Reshaping a minibinder against an Actinomadura TIR domain protein

The target is a Toll/interleukin-1 receptor (TIR) domain-containing protein from Actinomadura.

Target sequence: MGVRQEVNGNGHLFFVSYSHSPTGGSWSYDADQNVRDFFELLSYNLSQLVPRTVGAEDPGFMDGLLNPGGEWTNELLQAIGTCQVFVALINPPYVTSEWCGMEWYAFARRQVRLQSGEDTANRTAFMPVIWAPWQRTEELPKAIRDVQRFNPDNLPQDILGHYRHDGLLGLYQTGRRDAYGAVVWRLAQKIALFLDSHVVEPRVLKREDLRDAFQEAP

Starting minibinder sequence: MSAQEIFAKGAELMRQAIESGDREAATALGNFLFDMLDVIEAEGSDSEERRALIAEYEELEAELDSR

Folding the sequences together gives this model.
């Protein structure tokens, strides 16, 4: 009897925010390859969980490779201003990135509503994922500390423990491929559940309105 | 005060914050408990007490998410 509501319009279901690796990996790893693999898996999972209308955008948006001199494009500003869920890949470089702080700021200006129309002023559409271990929790910016972290549910406690300890990237790098897949599946399910009952109102900011959310006072 | 005692106090406070509708406080406490679990899991072996702490945390997070 329940009817899953579709997200109408041209916006993506999710936006992936992550700290780019401008120098490349010392272990011959292409910059951002693991982020792209995550993005593709999450996009696929959501395509299986959320009905899409003809002509809809791909499920996700991931900013392409940004050179250190990259620019804020209208496409990027539009994606942040119209996507429904902001997936942040938290690791030590992320929390000090001005670029990521500006993406966070832009999304934080969006209003979340129930699809019934009622405001949910305390509800957010941020999904901070532990990407890699962060050992200085007292150093997290207030903007990040104020948001509920993604915690997968309905998984064995040892998988959850490995996720908390190693982060999602760490699961992949330590060969825990089944745990990695399970966590990404639970993330997709949580996004689908949120979309089933919530809408994030469009609000596209201009570049000059952006601030670094990670440098704001506590 | 032991890590388990600190966790139990934090969980009590998180439950109170959820019941009072203070989402900001509940979120901060949930993130604190998340970090405490990582410390507890790193320090100890699997035990009934540790499993109970994890289960309590998961219940609190699910309750917060439902609000």
């Amino acid at each position: 009897m329940g009817v899953r509501q579709e997200v109408n319009g041209n916006g993506h279901l999710f936006f992936v925010s992550y700290s780019h690796s401008p120098t490349g990996g010392s272990w011959s790893y292409d910059a951002d390859q693991n982020v792209r693999d995550f993005f593709e898996l999450l996009s696929y999972n959501l395509s299986q969980l959320v009905p899409r209308t003809v002509g809809a955008e791909d499920p996700g948006f991931m900013d392409g490779l940004l050179n250190p001199g990259g620019e804020w494009t209208n496409e990027l500003l539009q994606a942040i201003g119209t996507c429904q869920v902001f997936v942040a890949l938290i690791n030590p470089p992320y929390v000090t990135s001005e670029w990521c702080g500006m993406e966070w700021y832009a999304f934080a200006r969006r209003q979340v509503r129930l699809q019934s129309g009622e405001d949910t002023a305390n509800r957010t559409a941020f999904m901070p994922v532990i990407w890699a271990p962060w050992q200085r929790t007292e150093e997290l910016p207030k903007a990040i500390r104020d948001v509920q972290r993604f915690n997968p549910d309905n998984l064995p406690q040892d998988i959850l423990g490995h996720y908390r300890h190693d982060g999602l990237l760490g699961l992949y790098q330590t060969g825990r491929r089944d745990a990695y897949g399970a966590v990404v599946w639970r993330l997709a399910q949580k996004i689908a559940l949120f979309l089933d009952s919530h809408v994030v109102e469009p609000r596209v900011l201009k570049r000059e309105d952006l601030r670094d959310a990670f440098q704001e006072a506590p | 005060m032991s890590a388990q005692e600190i966790f139990a106090k934090g969980a009590e406070l998180m439950r109170q914050a959820i019941e009072s509708g203070d989402r900001e406080a509940a979120t901060a406490l949930g993130n604190f408990l998340f970090d405490m679990l990582d410390v507890i899991e790193a320090e100890g072996s699997d035990s009934e007490e540790r499993r109970a702490l994890i289960a309590e945390y998961e219940e609190l997070e699910a309750e917060l998410d439902s609000r």

All structures and binding changes here are computed predictions, not laboratory measurements.

What verdict describes the predicted binding consequence of E61N, in the binder's third helix? Improvement. Both side chains hydrogen bond to target Q148, so the benefit may lie elsewhere: binder D38 gains a salt bridge with target R164 and binder E58 settles against target D153, although binder R51 loses a backbone hydrogen bond. This mutant becomes the baseline.

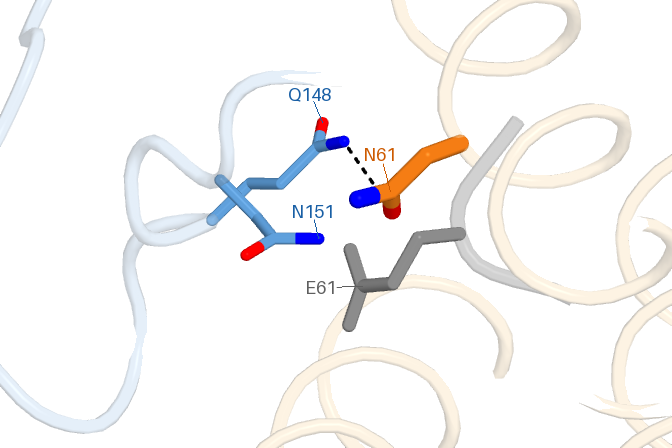
E61N beside target Q148 and N151, with the old side chain gray, the new one orange and target residues blue. Only one of the repeated predictions is pictured each time, with dashes for its possible hydrogen bonds; some don't hold up in repeat predictions, and the text doesn't count them.

Does F34K, in the second helix, give better predicted affinity than the baseline has? No, far poorer. The phenylalanine lies against target I130, R149, N151 and R164, while the mutant cannot be placed reliably. Lysine probably suffers from both the missing ring and a positive charge between two arginines.

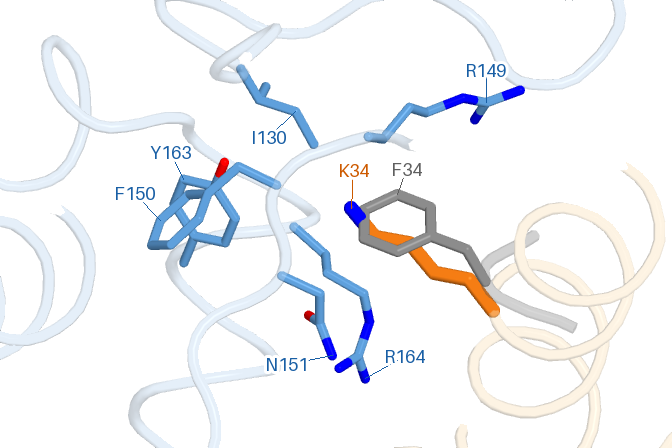
F34K overlaid on the earlier pose, among target I130, R149, N151 and R164.

Does F34L compromise predicted recognition of the target? Yes, recognition suffers. Leucine still meets target R149 and N151 but no longer reaches I130 or R164, suggesting that this site needs the ring's breadth as well as its hydrophobicity.

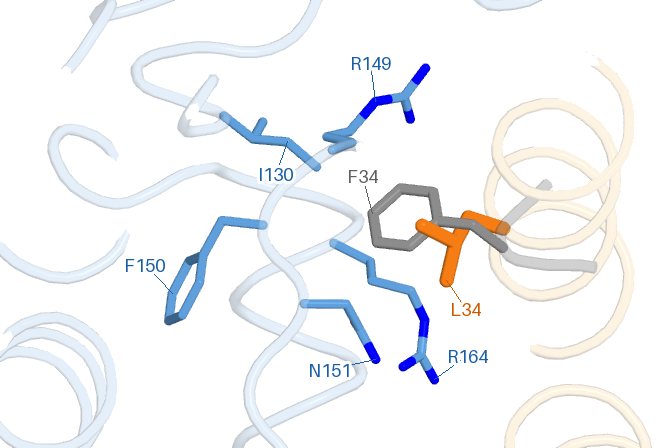
F34L among target I130, R149, N151 and R164.

Is R67I, at the binder's C-terminus, expected to retain, exceed or fall short of the baseline's binding? It retains it. Arginine only grazes target L114, T120, R123 and H198, and isoleucine makes no lasting contact, so little seems to be at stake. The baseline keeps R67.

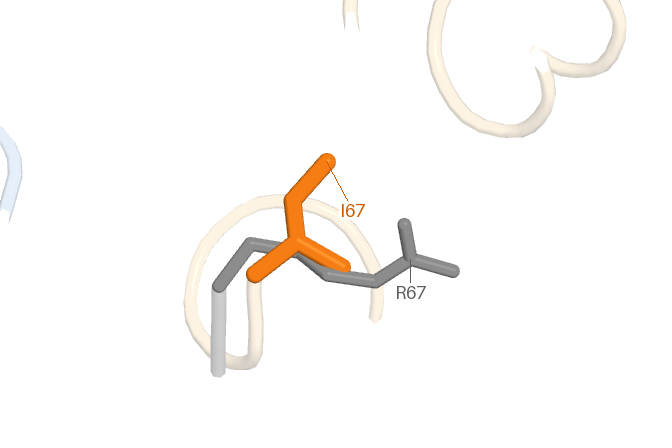
R67I with the old binder overlaid on the new pose and no target residue close enough to draw.

What is the predicted consequence of combining R23W, N31L and L37Y in the second helix? A steep decline, with no dependable pose. In the baseline, R23 rests on target N122 and R123, L37 rests on target R164, and N31 hydrogen bonds to the target backbone at R145, V147 and R149. Leucine cannot make those bonds, a plausible cause, but no replacement is isolated.

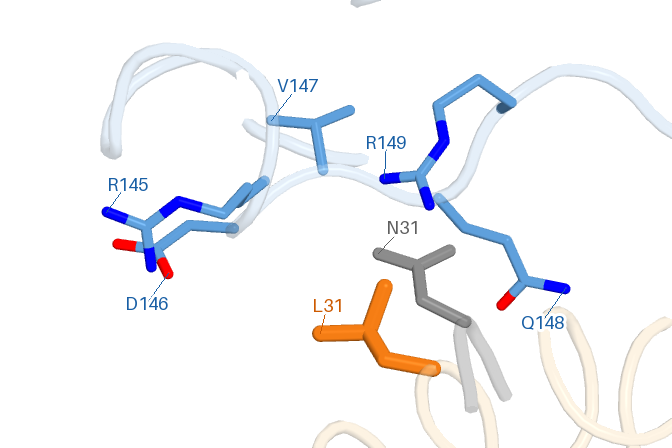
N31L beside target R145, V147 and R149.

Does L37W improve on the baseline's modelled affinity? No, affinity is poorer. Tryptophan keeps leucine's contact with target R164 and adds L160 and G161, but binder F34 loses target N151 and binder E58 loses target D153. The extra bulk may disturb its neighbours' fit.

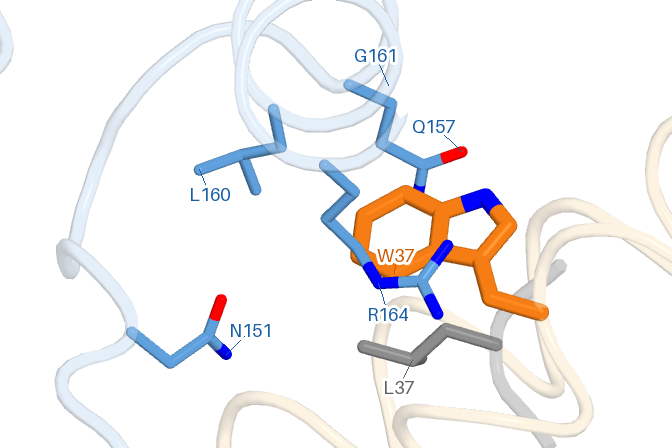
L37W near target L160, G161 and R164.

Do N31E, D38E and D65E together compromise predicted recognition? Yes, severely, and no reliable complex emerges. Besides the backbone bonds of binder N31, they put at risk the links from binder D38 to target R164 and H165, and from third-helix D65 to target R123, Q148 and K190. Only N31E changes charge, making it a suspect, though any of the longer side chains could fit badly.

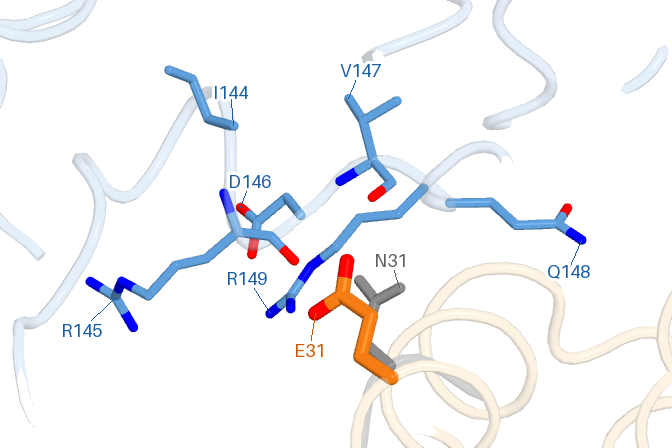
N31E overlaid on the earlier pose, beside target R145, V147 and R149.

Does a mutant with T27V in the second helix and R50M and R51F in the third retain, exceed or fall short of the baseline's computed binding? It exceeds it. Valine keeps threonine's contacts with target V147 and Q148 and adds D146. Neither arginine had a stable contact, whereas M50 and F51 brush target Q157, and M50 also R164. Better nonpolar packing or less positive charge near target R164 might help, but the credit cannot be divided. All three enter the baseline.

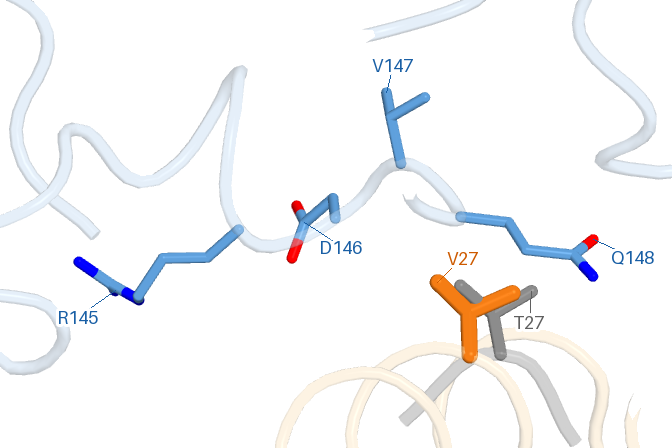
T27V beside target D146, V147 and Q148.

How is D35Q, in the second helix, predicted to change binding? It declines sharply. Aspartate forms a salt bridge with target R149, and with neutral glutamine the binder finds no convincing position. The negative charge appears important here.

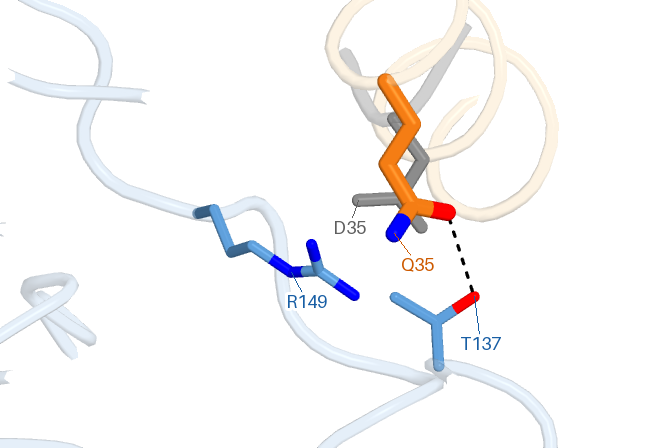
D35Q near target T137 and R149.

Do S47D, M50R and E58D, all in the third helix, give better predicted affinity? No, much poorer. Binder positions 47 and 50 lose their light touch on target Q157. E58 lay against target D153 and bonded to the backbone of N154, while the shorter D58 instead bonds to target N151 and forms a salt bridge with R164. These reasonable-looking contacts do not explain so large a loss.

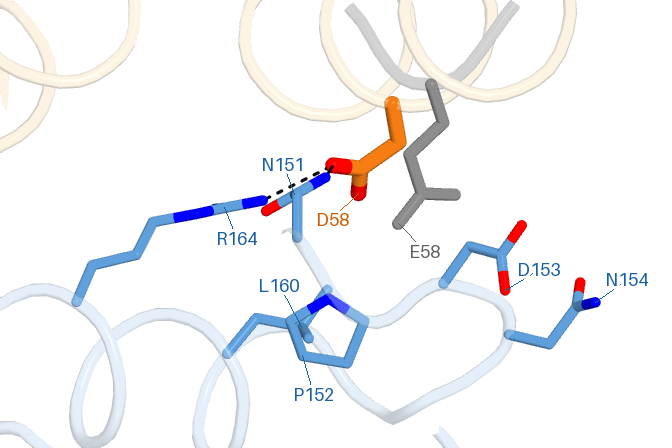
E58D among target N151, D153, N154 and R164.

Is D35W expected to compromise recognition? Yes, badly. Tryptophan cannot reproduce the salt bridge to target R149, and the pose becomes uncertain. As with glutamine, lost charge is the likely cause, perhaps compounded by bulk.

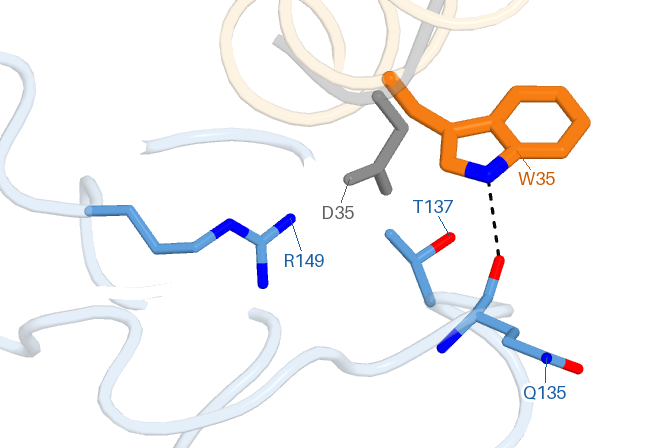
D35W near target Q135, T137 and R149.

Does N31E alone match, exceed or fall short of the baseline's predicted binding? It falls far short, with no trustworthy pose. Asparagine's amide can both donate and accept hydrogen bonds along the target backbone at R145, V147 and R149. Charged glutamate only accepts, which probably breaks that arrangement and could suffice to explain the earlier triple mutant containing it.

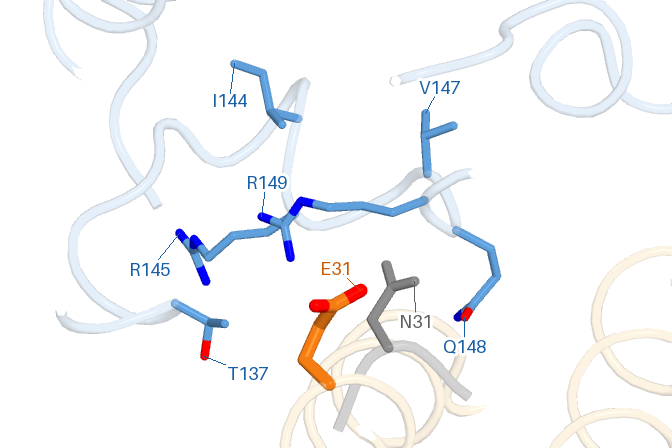
N31E beside target R145, V147, Q148 and R149.

What is the computed binding consequence of Y57R, in the third helix? A large decline. Tyrosine leans on target N151, and the arginine mutant has no well-defined placement. Losing the flat ring, or adding positive charge near target R149, may be responsible.

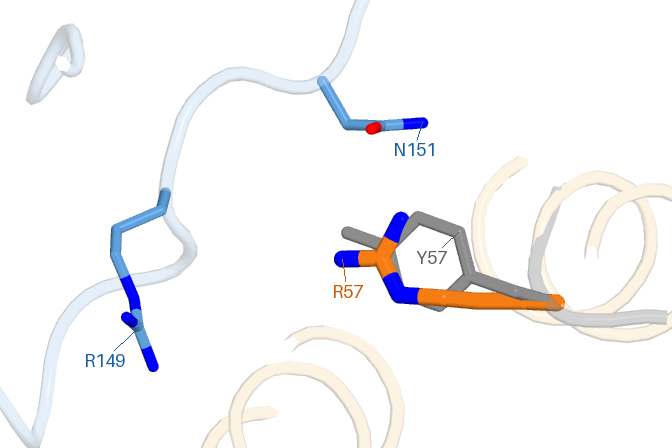
Y57R near target R149 and N151.

Do E24L, F34K and D35K, along the second helix, raise predicted affinity? No, it drops greatly, and the complex cannot be modelled with confidence. Binder E24 has no steady partner in the baseline, so suspicion falls on the lysines: F34K was already damaging alone, and D35K reverses the charge facing target R149.

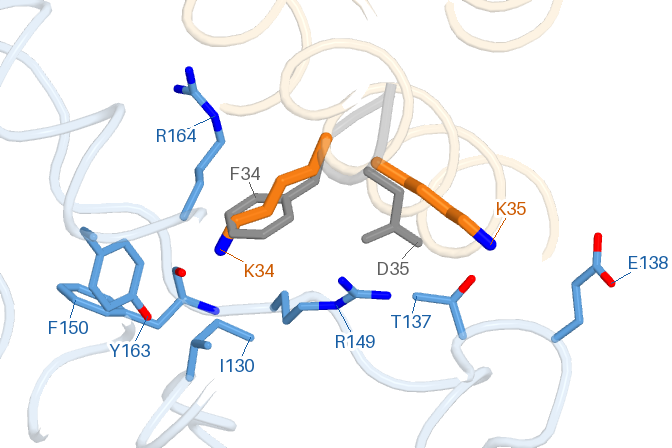
F34K and D35K overlaid on the earlier pose, near target I130, R149, Y163 and R164.

Do L37G, E58Q and N61Q compromise modelled recognition? Yes, it weakens. Glycine trades leucine's packing against target R164 for a backbone hydrogen bond, Q58 loses the bond to target N154, and Q61 bonds to target N151 instead of Q148. Binder F34 and Y57 also lose contacts. Glycine may loosen the helix, but its share is unknown.

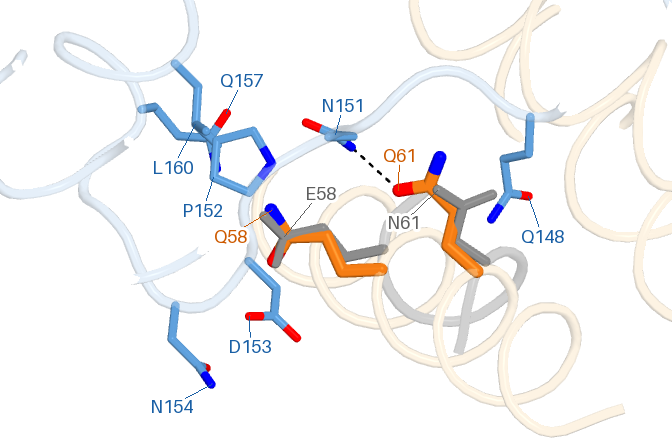
E58Q and N61Q among target Q148, N151, D153 and N154.

Is D38T, in the second helix, predicted to retain, exceed or fall short of the baseline's binding? It exceeds it. By now aspartate only skims target R164 and H165, and threonine skims just R164, so the contacts do not explain the gain. D38T joins the baseline.

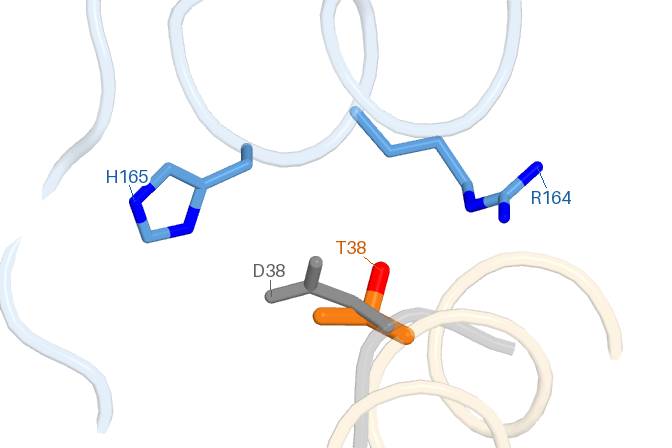
D38T near target R164 and H165.

What does V27M do to predicted binding? It brings a steep decline. Valine touches target V147 and Q148, but methionine keeps only Q148, and binder D65 loses its hydrogen bond to that residue. A compact, branched side chain seems to fit better than a long one.

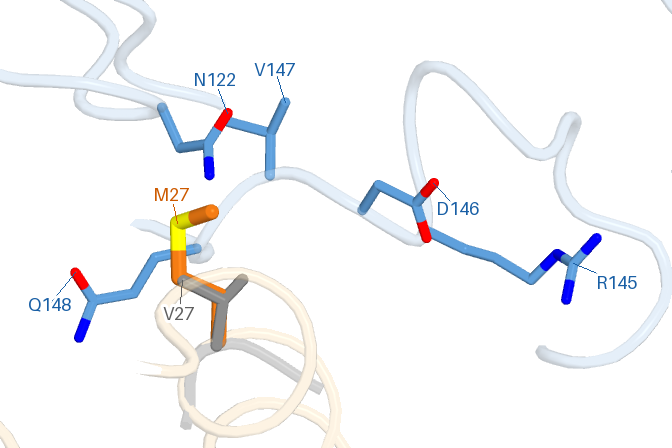
V27M beside target D146, V147 and Q148.

Do F34W, E41R and N61F give better expected affinity than the baseline has? No, far poorer. Tryptophan keeps phenylalanine's partners and adds target F150, but second-helix R41 forfeits a salt bridge to target R164, and F61 swaps the hydrogen bond to target Q148 for packing. Binder N31 also loses its bond to the backbone of target R149. Lost polar pairings may outweigh the added surface, though no single replacement can be blamed.

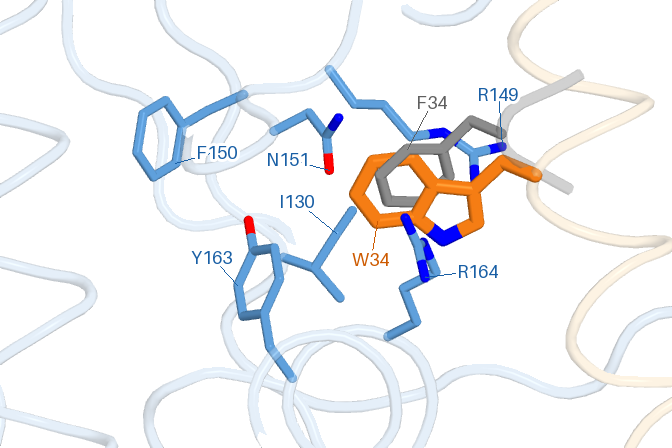
F34W among target I130, R149, F150, Y163 and R164.

The best design carries T27V, D38T, R50M, R51F and E61N, and is predicted to bind far better than the starting one.

Final sequence: MSAQEIFAKGAELMRQAIESGDREAAVALGNFLFDMLTVIEAEGSDSEEMFALIAEYEELNAELDSR

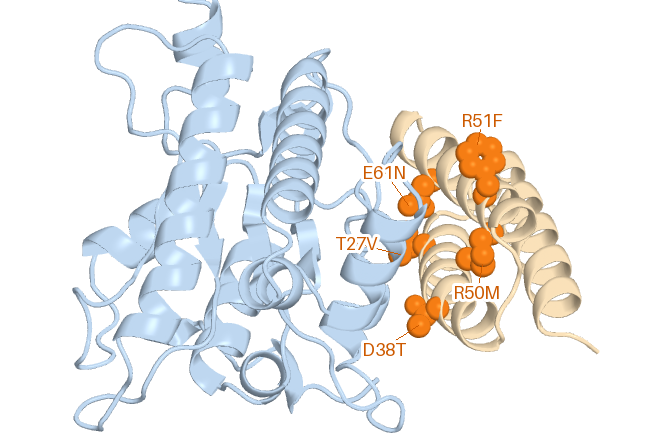
The whole final complex, with the target pale blue, the binder pale orange and side chains that differ from the start as orange spheres.

The predictions favor a binder whose second helix holds the region around target R149 with three side chains: an asparagine at 31 to pair with the backbone, a phenylalanine at 34 to span target I130 and R164, and an aspartate at 35 for the salt bridge. They also prefer a compact valine at 27, leucine over tryptophan at 37, and threonine over aspartate at 38. On the third helix they favor tyrosine at 57 against target N151 and asparagine at 61 facing target Q148. Support for binder E41, M50, F51 and E58 comes only from combined replacements.

The changes to avoid, by these predictions, are positive charge facing target R149 or R164, loss of the amide at binder position 31 or the acid at 35, and bulk that adds contacts at the expense of existing ones.